The target is the chemotaxis protein CheX from Tranquillimonas rosea.

Target sequence: MPDALLLSDRLDHAATAALHADLLARRGTALEVDGRKVTFLGTLAAQLLVSAKKTWAQDGLAFHITPSEDMAAQVDGLGLGEELLDGEAPR

Starting minibinder sequence: SVDEESFLELLILNPDALAEMLEAMERRGLDPEAFLVDWLKELLALASFFGIDASNLSEEEIRRIVRDFRKIWREERGSDRRLILEIARRVIRS

Folding the sequences together gives this model.
Amino acid sequence: MPDALLLSDRLDHAATAALHADLLARRGTALEVDGRKVTFLGTLAAQLLVSAKKTWAQDGLAFHITPSEDMAAQVDGLGLGEELLDGEAPR
Amino acid sequence: SVDEESFLELLILNPDALAEMLEAMERRGLDPEAFLVDWLKELLALASFFGIDASNLSEEEIRRIVRDFRKIWREERGSDRRLILEIARRVIRS
């Protein structure tokens, strides 16, 4: 099942350019983003992932990020938990 | 030299995402200018990565650019794309 997009362990500026291309290639389909390897989340990458999540929502398609512990902490430190990691079904 | 506008467009998928991130940060008591300063520094690093000549900006100059453009974002809700490109033109060629 080749439908998960695997994030690099270091999402610096160079990795962000590659991520953008990967996201565009998958636009129009529901997407799982595998962030379990991520140890560093750059600010460009964070902005790009928020932009992607909004774009998928406007398309009416599922977009879900599975974060690593480090990635989740960095997202929360930026105040973006609701934008990137929240929005899951209510309990 | 590489087209600055083309590489910056690679980072934009949704026209409102950056403005909404900044508003969310303000609601949570965080400093959106600190985020934008780091964001701009990473943008300069990306420009250098692609061999684009980047401006040699001091910390004070970066913060002033960020404040000017954040003010514009709050007053004129154009697309993130247009505002990001205007920031890049001042940063990369200033």

All structures and binding outcomes here are computed predictions, and none has been measured in an assay.

The mutant L13E/A17G/W39Y ranks lower than the starting design, which remains the current lead. No reliable pose is obtained. In the lead, binder Leu13 packs among target His20, Leu24, Leu48, Ser51 and Ala52, binder Ala17 against target Val50, Ser51 and Lys54, and binder Trp39 against target Thr43 and Leu44. Each mutation reduces nonpolar surface, but their effects cannot be separated.

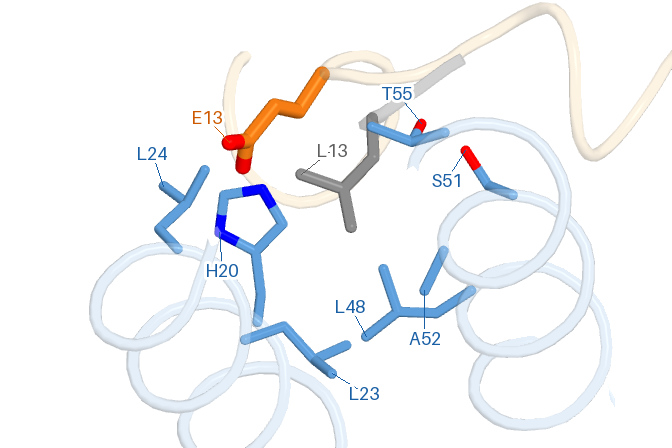
L13E, overlaid on the lead's pose near target His20, Leu48 and Ser51, with the old side chain gray, the new one orange and target residues blue. Each close-up shows one of several predicted models, with close polar atoms joined by dashes; a bond that most other predictions lack is treated as absent in the text.

L10F/A17G/L46F is predicted to be deleterious. Binder Phe10 adds target Leu48 to its packing but loses the backbone hydrogen bond to His20, while binder Phe46 extends to target Ala17. Gly17 only grazes the surface that the binder's alanine covered, and glycine may also weaken helix 2.

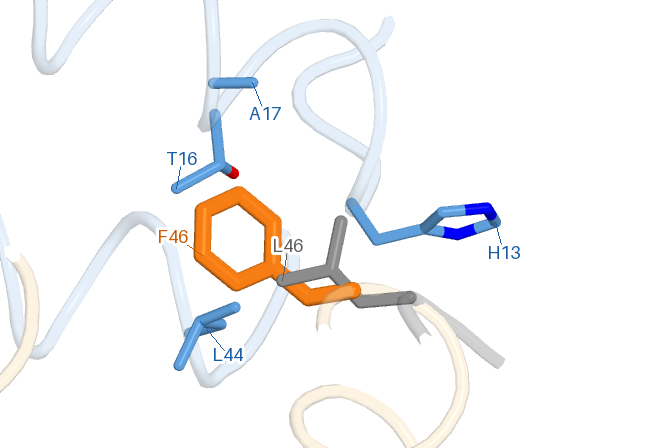
L46F beside target His13, Ala17 and Leu44.

L10W/R28V/L43N ranks far lower, and its placement is uncertain. In the lead, binder Arg28 hydrogen-bonds to the backbone of target Gly79 and forms salt bridges with Glu82 and Glu83, which valine cannot do. The binder also gains bulk beside target His20 and polarity near Leu44.

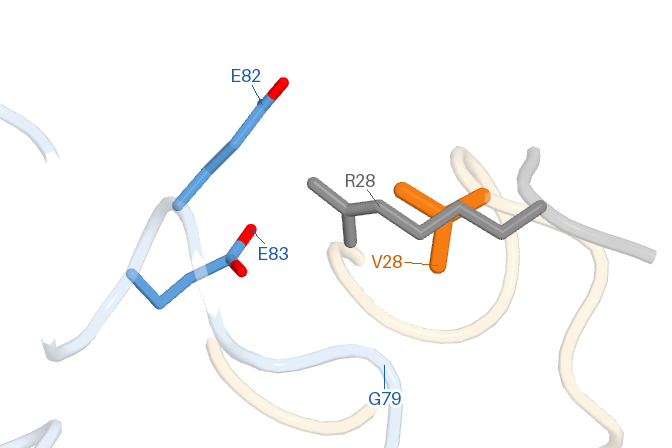
R28V, overlaid on the lead's pose near target Gly79, Glu82 and Glu83.

R28N/L30M/L43E is predicted to destabilize the complex severely, leaving no dependable pose. Asparagine lacks the charge and reach of binder Arg28. Binder Leu30 and Leu43 hardly contact the target, so any cost of replacing them may lie in the binder's own fold.

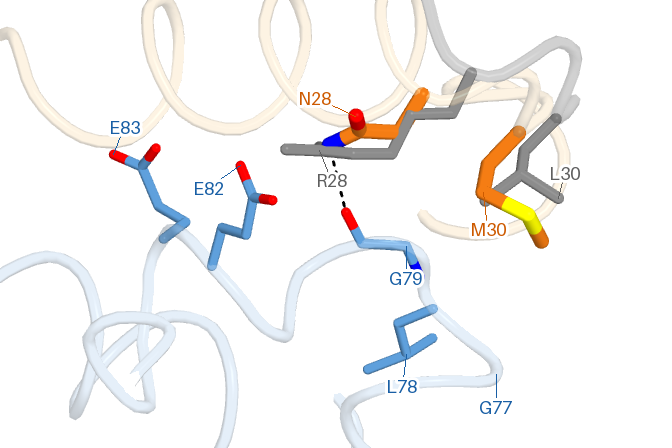
R28N and L30M near target Gly77, Leu78, Gly79 and Glu83.

R28K/F35Q/A45S also ranks far below the lead and cannot be placed reliably. Lysine preserves the binder's charge but offers fewer hydrogen-bonding options than arginine. The other mutations put polar groups where binder Phe35 packed against target Thr43 and Leu78, and binder Ala45 against target His13.

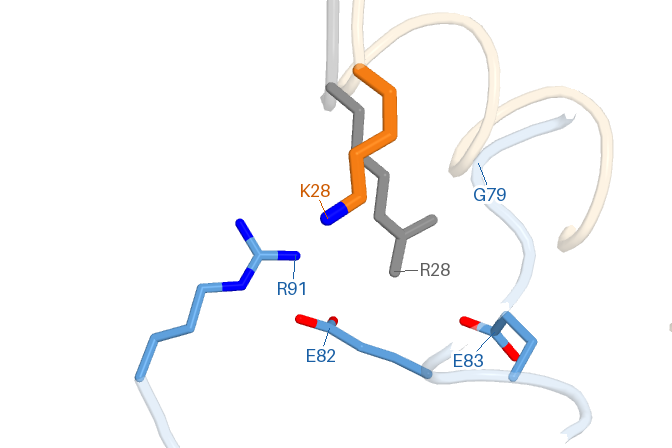
R28K near target Gly79, Glu82 and Glu83.

For L11M/A45V/L46K, the predicted effect is deleterious. Binder Met11 reaches target Thr16 and Leu44, and binder Val45 keeps the contact with target His13. Binder Lys46 hydrogen-bonds to that histidine's backbone but leaves target Leu44, and binder Phe49 loses target His13 and Ala14. The lost packing may outweigh the polar gain.

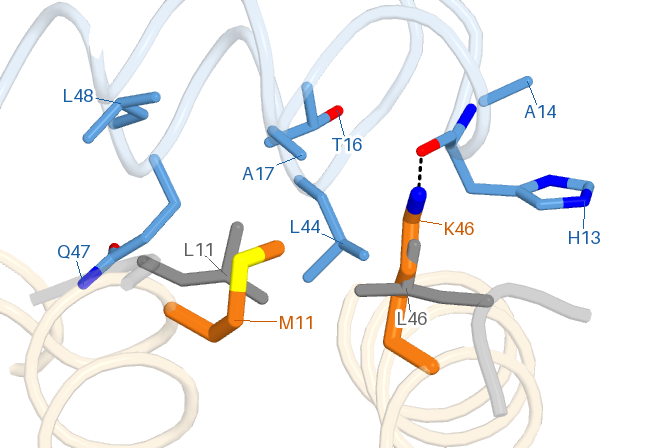
L46K and L11M near target His13, Thr16 and Leu44.

L11I/A17R/F35A ranks lower. Binder Ile11 gains target Leu48, but binder Arg17 brings a positive charge close to target Lys54, and binder Ala35 gives up target Leu78 and scarcely reaches Thr43. Repulsion and lost aromatic packing are both plausible costs.

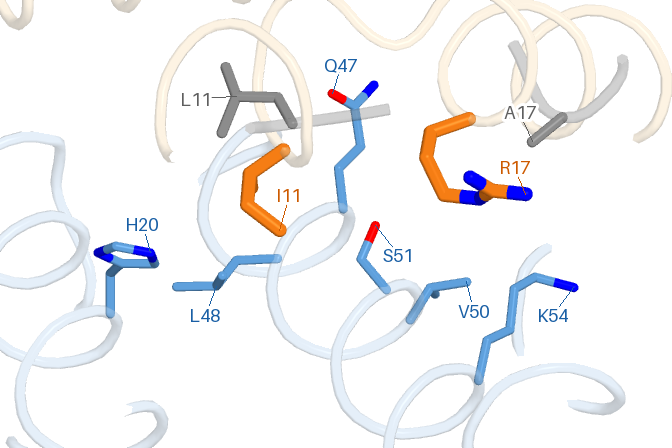
A17R and L11I near target Leu48, Ser51 and Lys54, with the old binder overlaid on the new pose.

L11F/I12L/L46K is predicted to destabilize the complex. Binder Phe11 packs against target Leu44, while binder Leu12 just brushes target His20. This time binder Lys46 retains target Leu44 and hydrogen-bonds to Thr16, but both it and binder Phe49 lose target His13. Both lysine mutants thus erode packing in this region.

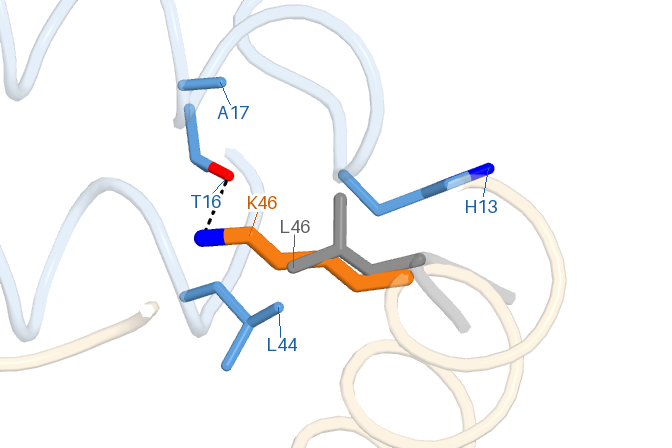
L46K among target His13, Thr16 and Leu44.

E20L/A24S/E42S is predicted to be strongly deleterious, and no trustworthy pose emerges. Leucine cannot keep binder Glu20's salt bridge with target Lys54, and the Ala24 mutation is peripheral. In the lead, binder Glu42 hydrogen-bonds to target Thr43 and the backbone of Thr43 and Leu44, at the start of a helix. A carboxylate suits such a site, and serine is probably too short to substitute.

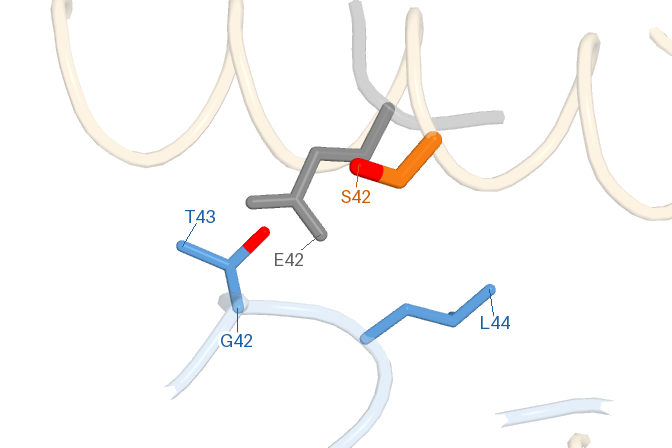
E42S beside target Gly42, Thr43 and Leu44.

L30Q/W39Y/L43W ranks much lower, with an unresolved binding mode. The binder gains a polar loop residue near target Leu78, a smaller ring against Thr43, and a bulky one near Leu44. Crowding by binder Trp43 is possible, but the contacts do not establish a cause.

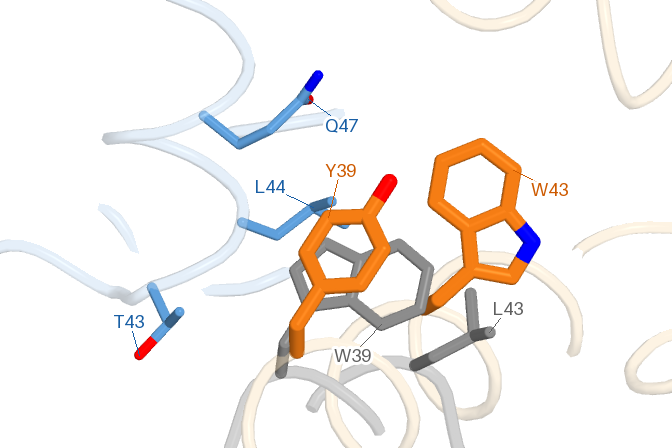
W39Y and L43W near target Thr43, Leu44 and Gln47.

With L10S/W39I/E42V, the complex is predicted to be greatly destabilized, and the pose is unreliable. Binder Ser10 offers little to pack against target His20. Around target Thr43 and Leu44, the binder loses both an aromatic ring and the carboxylate that accepted hydrogen bonds.

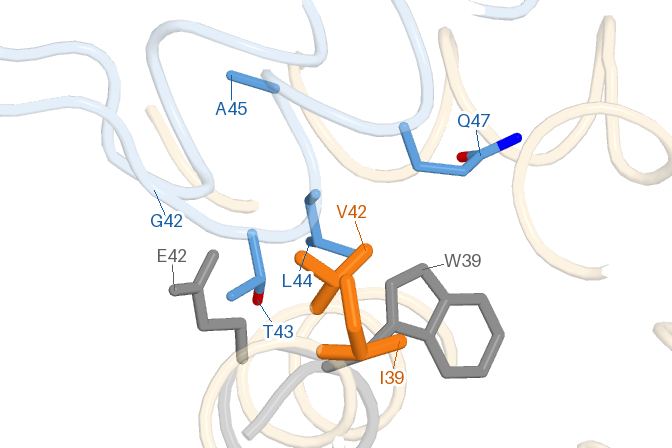
E42V and W39I, overlaid on the lead's pose near target Thr43, Leu44 and Gln47.

L30A/E42W/L43M ranks far lower and yields no credible pose. Both replaced binder leucines are marginal to the interface, so the likelier cause is a large indole in place of Glu42, facing the target's backbone amides.

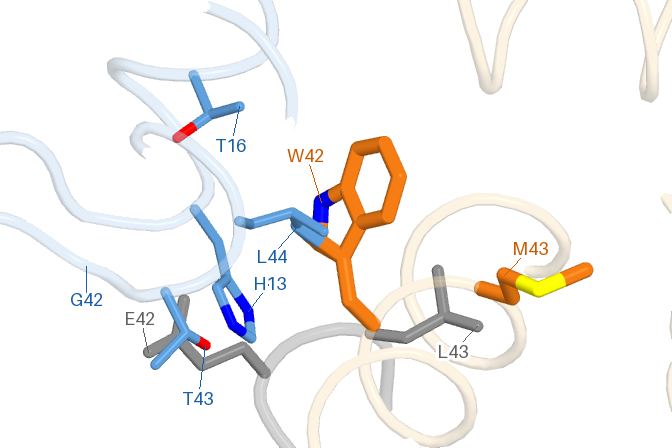
E42W and L43M near target Gly42, Thr43 and Leu44.

L10F/L13E/A17I is predicted to be beneficial and becomes the current lead. Binder Ile17 presents more nonpolar surface than alanine to target Val50, Ser51 and Lys54. Helix 1 engages differently: binder Phe10 moves to target Ser51, binder Glu13 makes no persistent contact, and binder Phe7 gains target Thr16, Ala17 and His20. The extensive contacts of binder Leu13 are therefore dispensable here. L10F and L13E each ranked lower in combinations containing A17G, which suggests that side-chain bulk at position 17 matters, although no mutant isolates it.

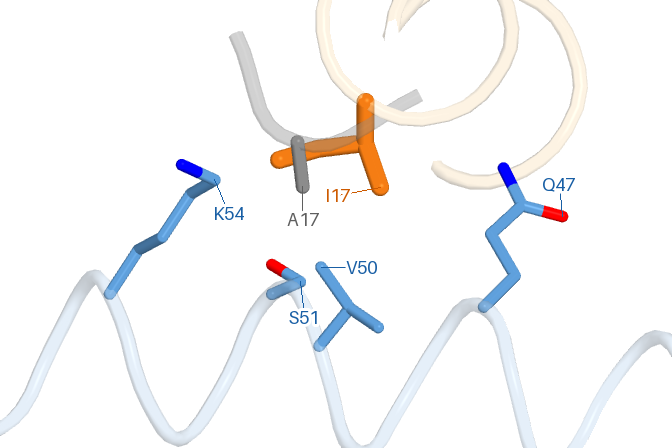
A17I beside target Val50, Ser51 and Lys54.

F7A/E20D/F49W is predicted to be roughly neutral, so the lead is unchanged. Binder Ala7 keeps target Ala17 and His20 but loses Thr16 and Leu48. Binder Asp20 preserves the salt bridge to target Lys54, and binder Trp49 trades target His13 and Ala14 for Ala17. These positions appear tolerant, unless gains and losses cancel.

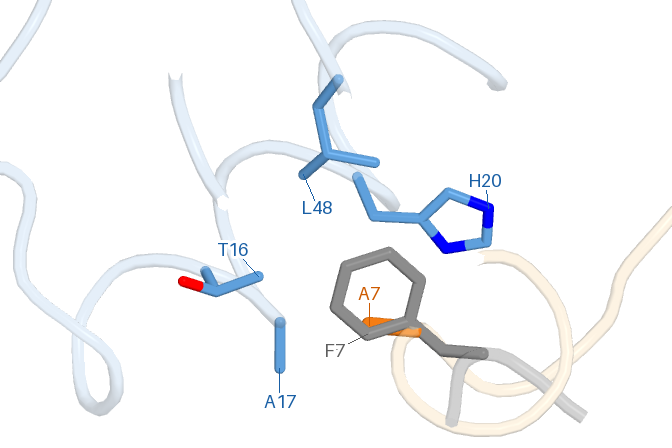
F7A near target Thr16, Ala17, His20 and Leu48.

E20D/M21F/E42L ranks far below the current lead, without a well-defined pose. Since E20D was tolerated in the previous mutant, the other mutations are likelier causes. A rigid ring may not fit where binder Met21 lies among target Ala46, Gln47, Val50 and Leu80, and leucine cannot reproduce binder Glu42's hydrogen bonds.

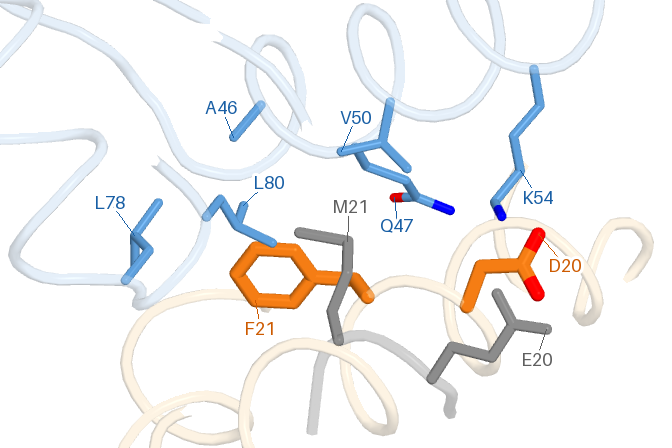
M21F and E20D, overlaid on the lead's pose near target Val50, Lys54 and Leu80.

For F35L/E42L/F49W, the prediction is strongly deleterious and the placement doubtful. F49W was tolerated earlier, which points to the loss of binder Glu42's carboxylate, or of binder Phe35's ring against target Thr43 and Leu78.

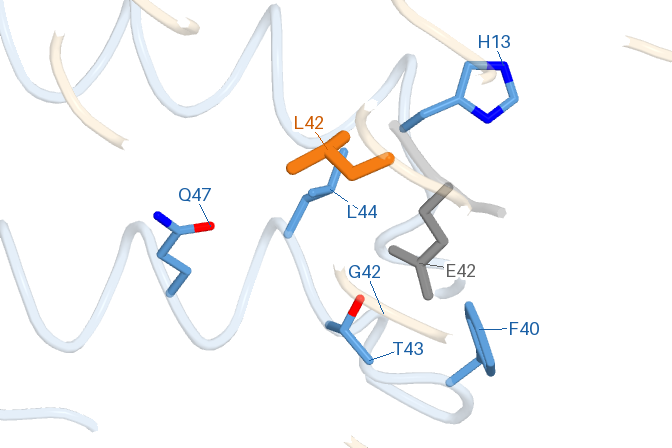
E42L, overlaid on the lead's pose near target Gly42, Thr43 and Leu44.

N14A/F35H/A45K is predicted to destabilize the complex markedly, and no convincing pose is found. Binder Asn14 only skims the target in the lead. Binder His35 offers a more polar ring to target Leu78, and binder Lys45 puts a long, charged chain beside target His13; either could be unfavorable.

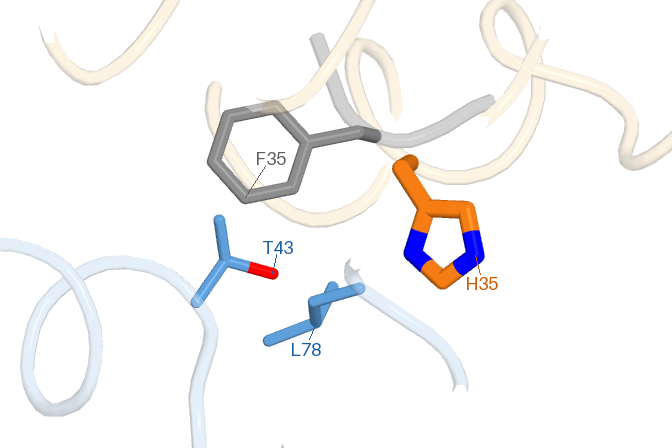
F35H near target Thr43 and Leu78.

W39Y/L46F/S94R ranks far higher and becomes the current lead. Binder Tyr39 keeps the tryptophan's packing against target Thr43 and Leu44 and its hydrogen bond to Gln47, and now packs against Gln47 too. Binder Phe46 still covers target His13 and Leu44, while Arg94 has no lasting target contact. Elsewhere, binder Ile17 gains target Leu80, and binder Met21 gains target Thr43 as binder Phe35 loses it. Better aromatic fit may contribute, but these modest shifts do not fully explain so large a gain. W39Y and L46F both appeared in lower-ranking mutants, so their value may depend on the accompanying mutations.

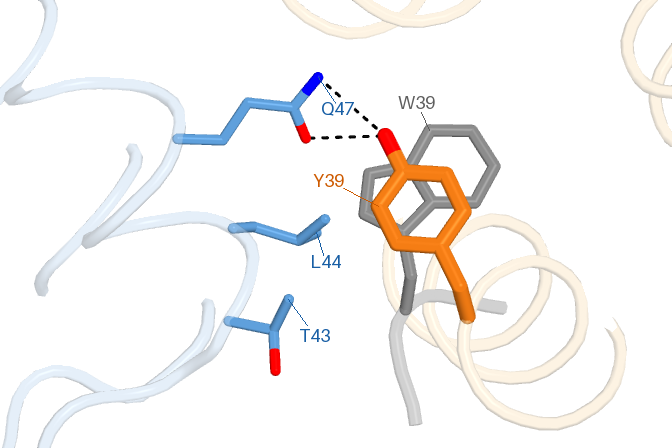
W39Y beside target Thr43, Leu44 and Gln47.

This mutant is the best design overall, ranking far above the start with a confidently predicted interface. It carries L10F, L13E, A17I, W39Y, L46F and S94R.

Final sequence: SVDEESFLEFLIENPDILAEMLEAMERRGLDPEAFLVDYLKELLAFASFFGIDASNLSEEEIRRIVRDFRKIWREERGSDRRLILEIARRVIRR

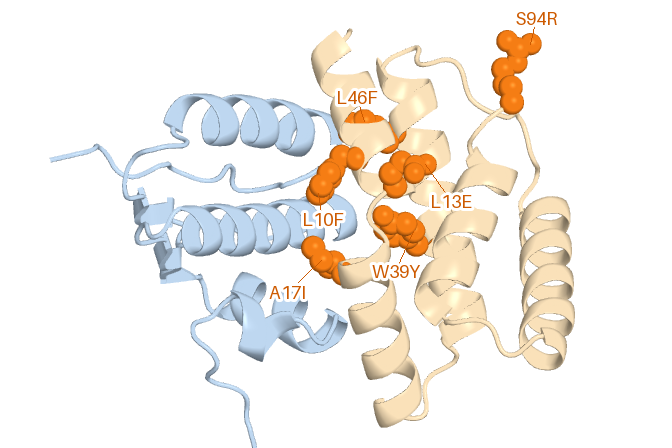
The final complex, with the target pale blue, the binder pale orange and side chains that differ from the start as orange spheres.

For this target, the predictions favor broad nonpolar coverage with a few polar anchors. On the binder, that means isoleucine at 17 against target Val50, Ser51 and Leu80, methionine at 21 and phenylalanine at 35 against Leu78, tyrosine at 39 against Thr43, Leu44 and Gln47, and phenylalanine at 46 over His13 and Leu44. Binder Phe7, Phe10, Leu11, Phe49 and Phe50 extend the coverage, with some latitude at 7 and 49.

The predictions also favor an acidic residue at binder position 20, opposite target Lys54, and retention of binder Arg28, Glu42 and Leu43. Every mutant replacing one of those three ranks far lower, though always with other mutations present. In the final model, Arg28 hydrogen-bonds to the backbone of target Gly77, and Glu42 packs against target His13 and Leu44 without its earlier hydrogen bonds, so their exact roles are uncertain. Disfavored combinations include those with glycine or arginine at binder position 17, lysine at 46, or a smaller or more polar residue at 35.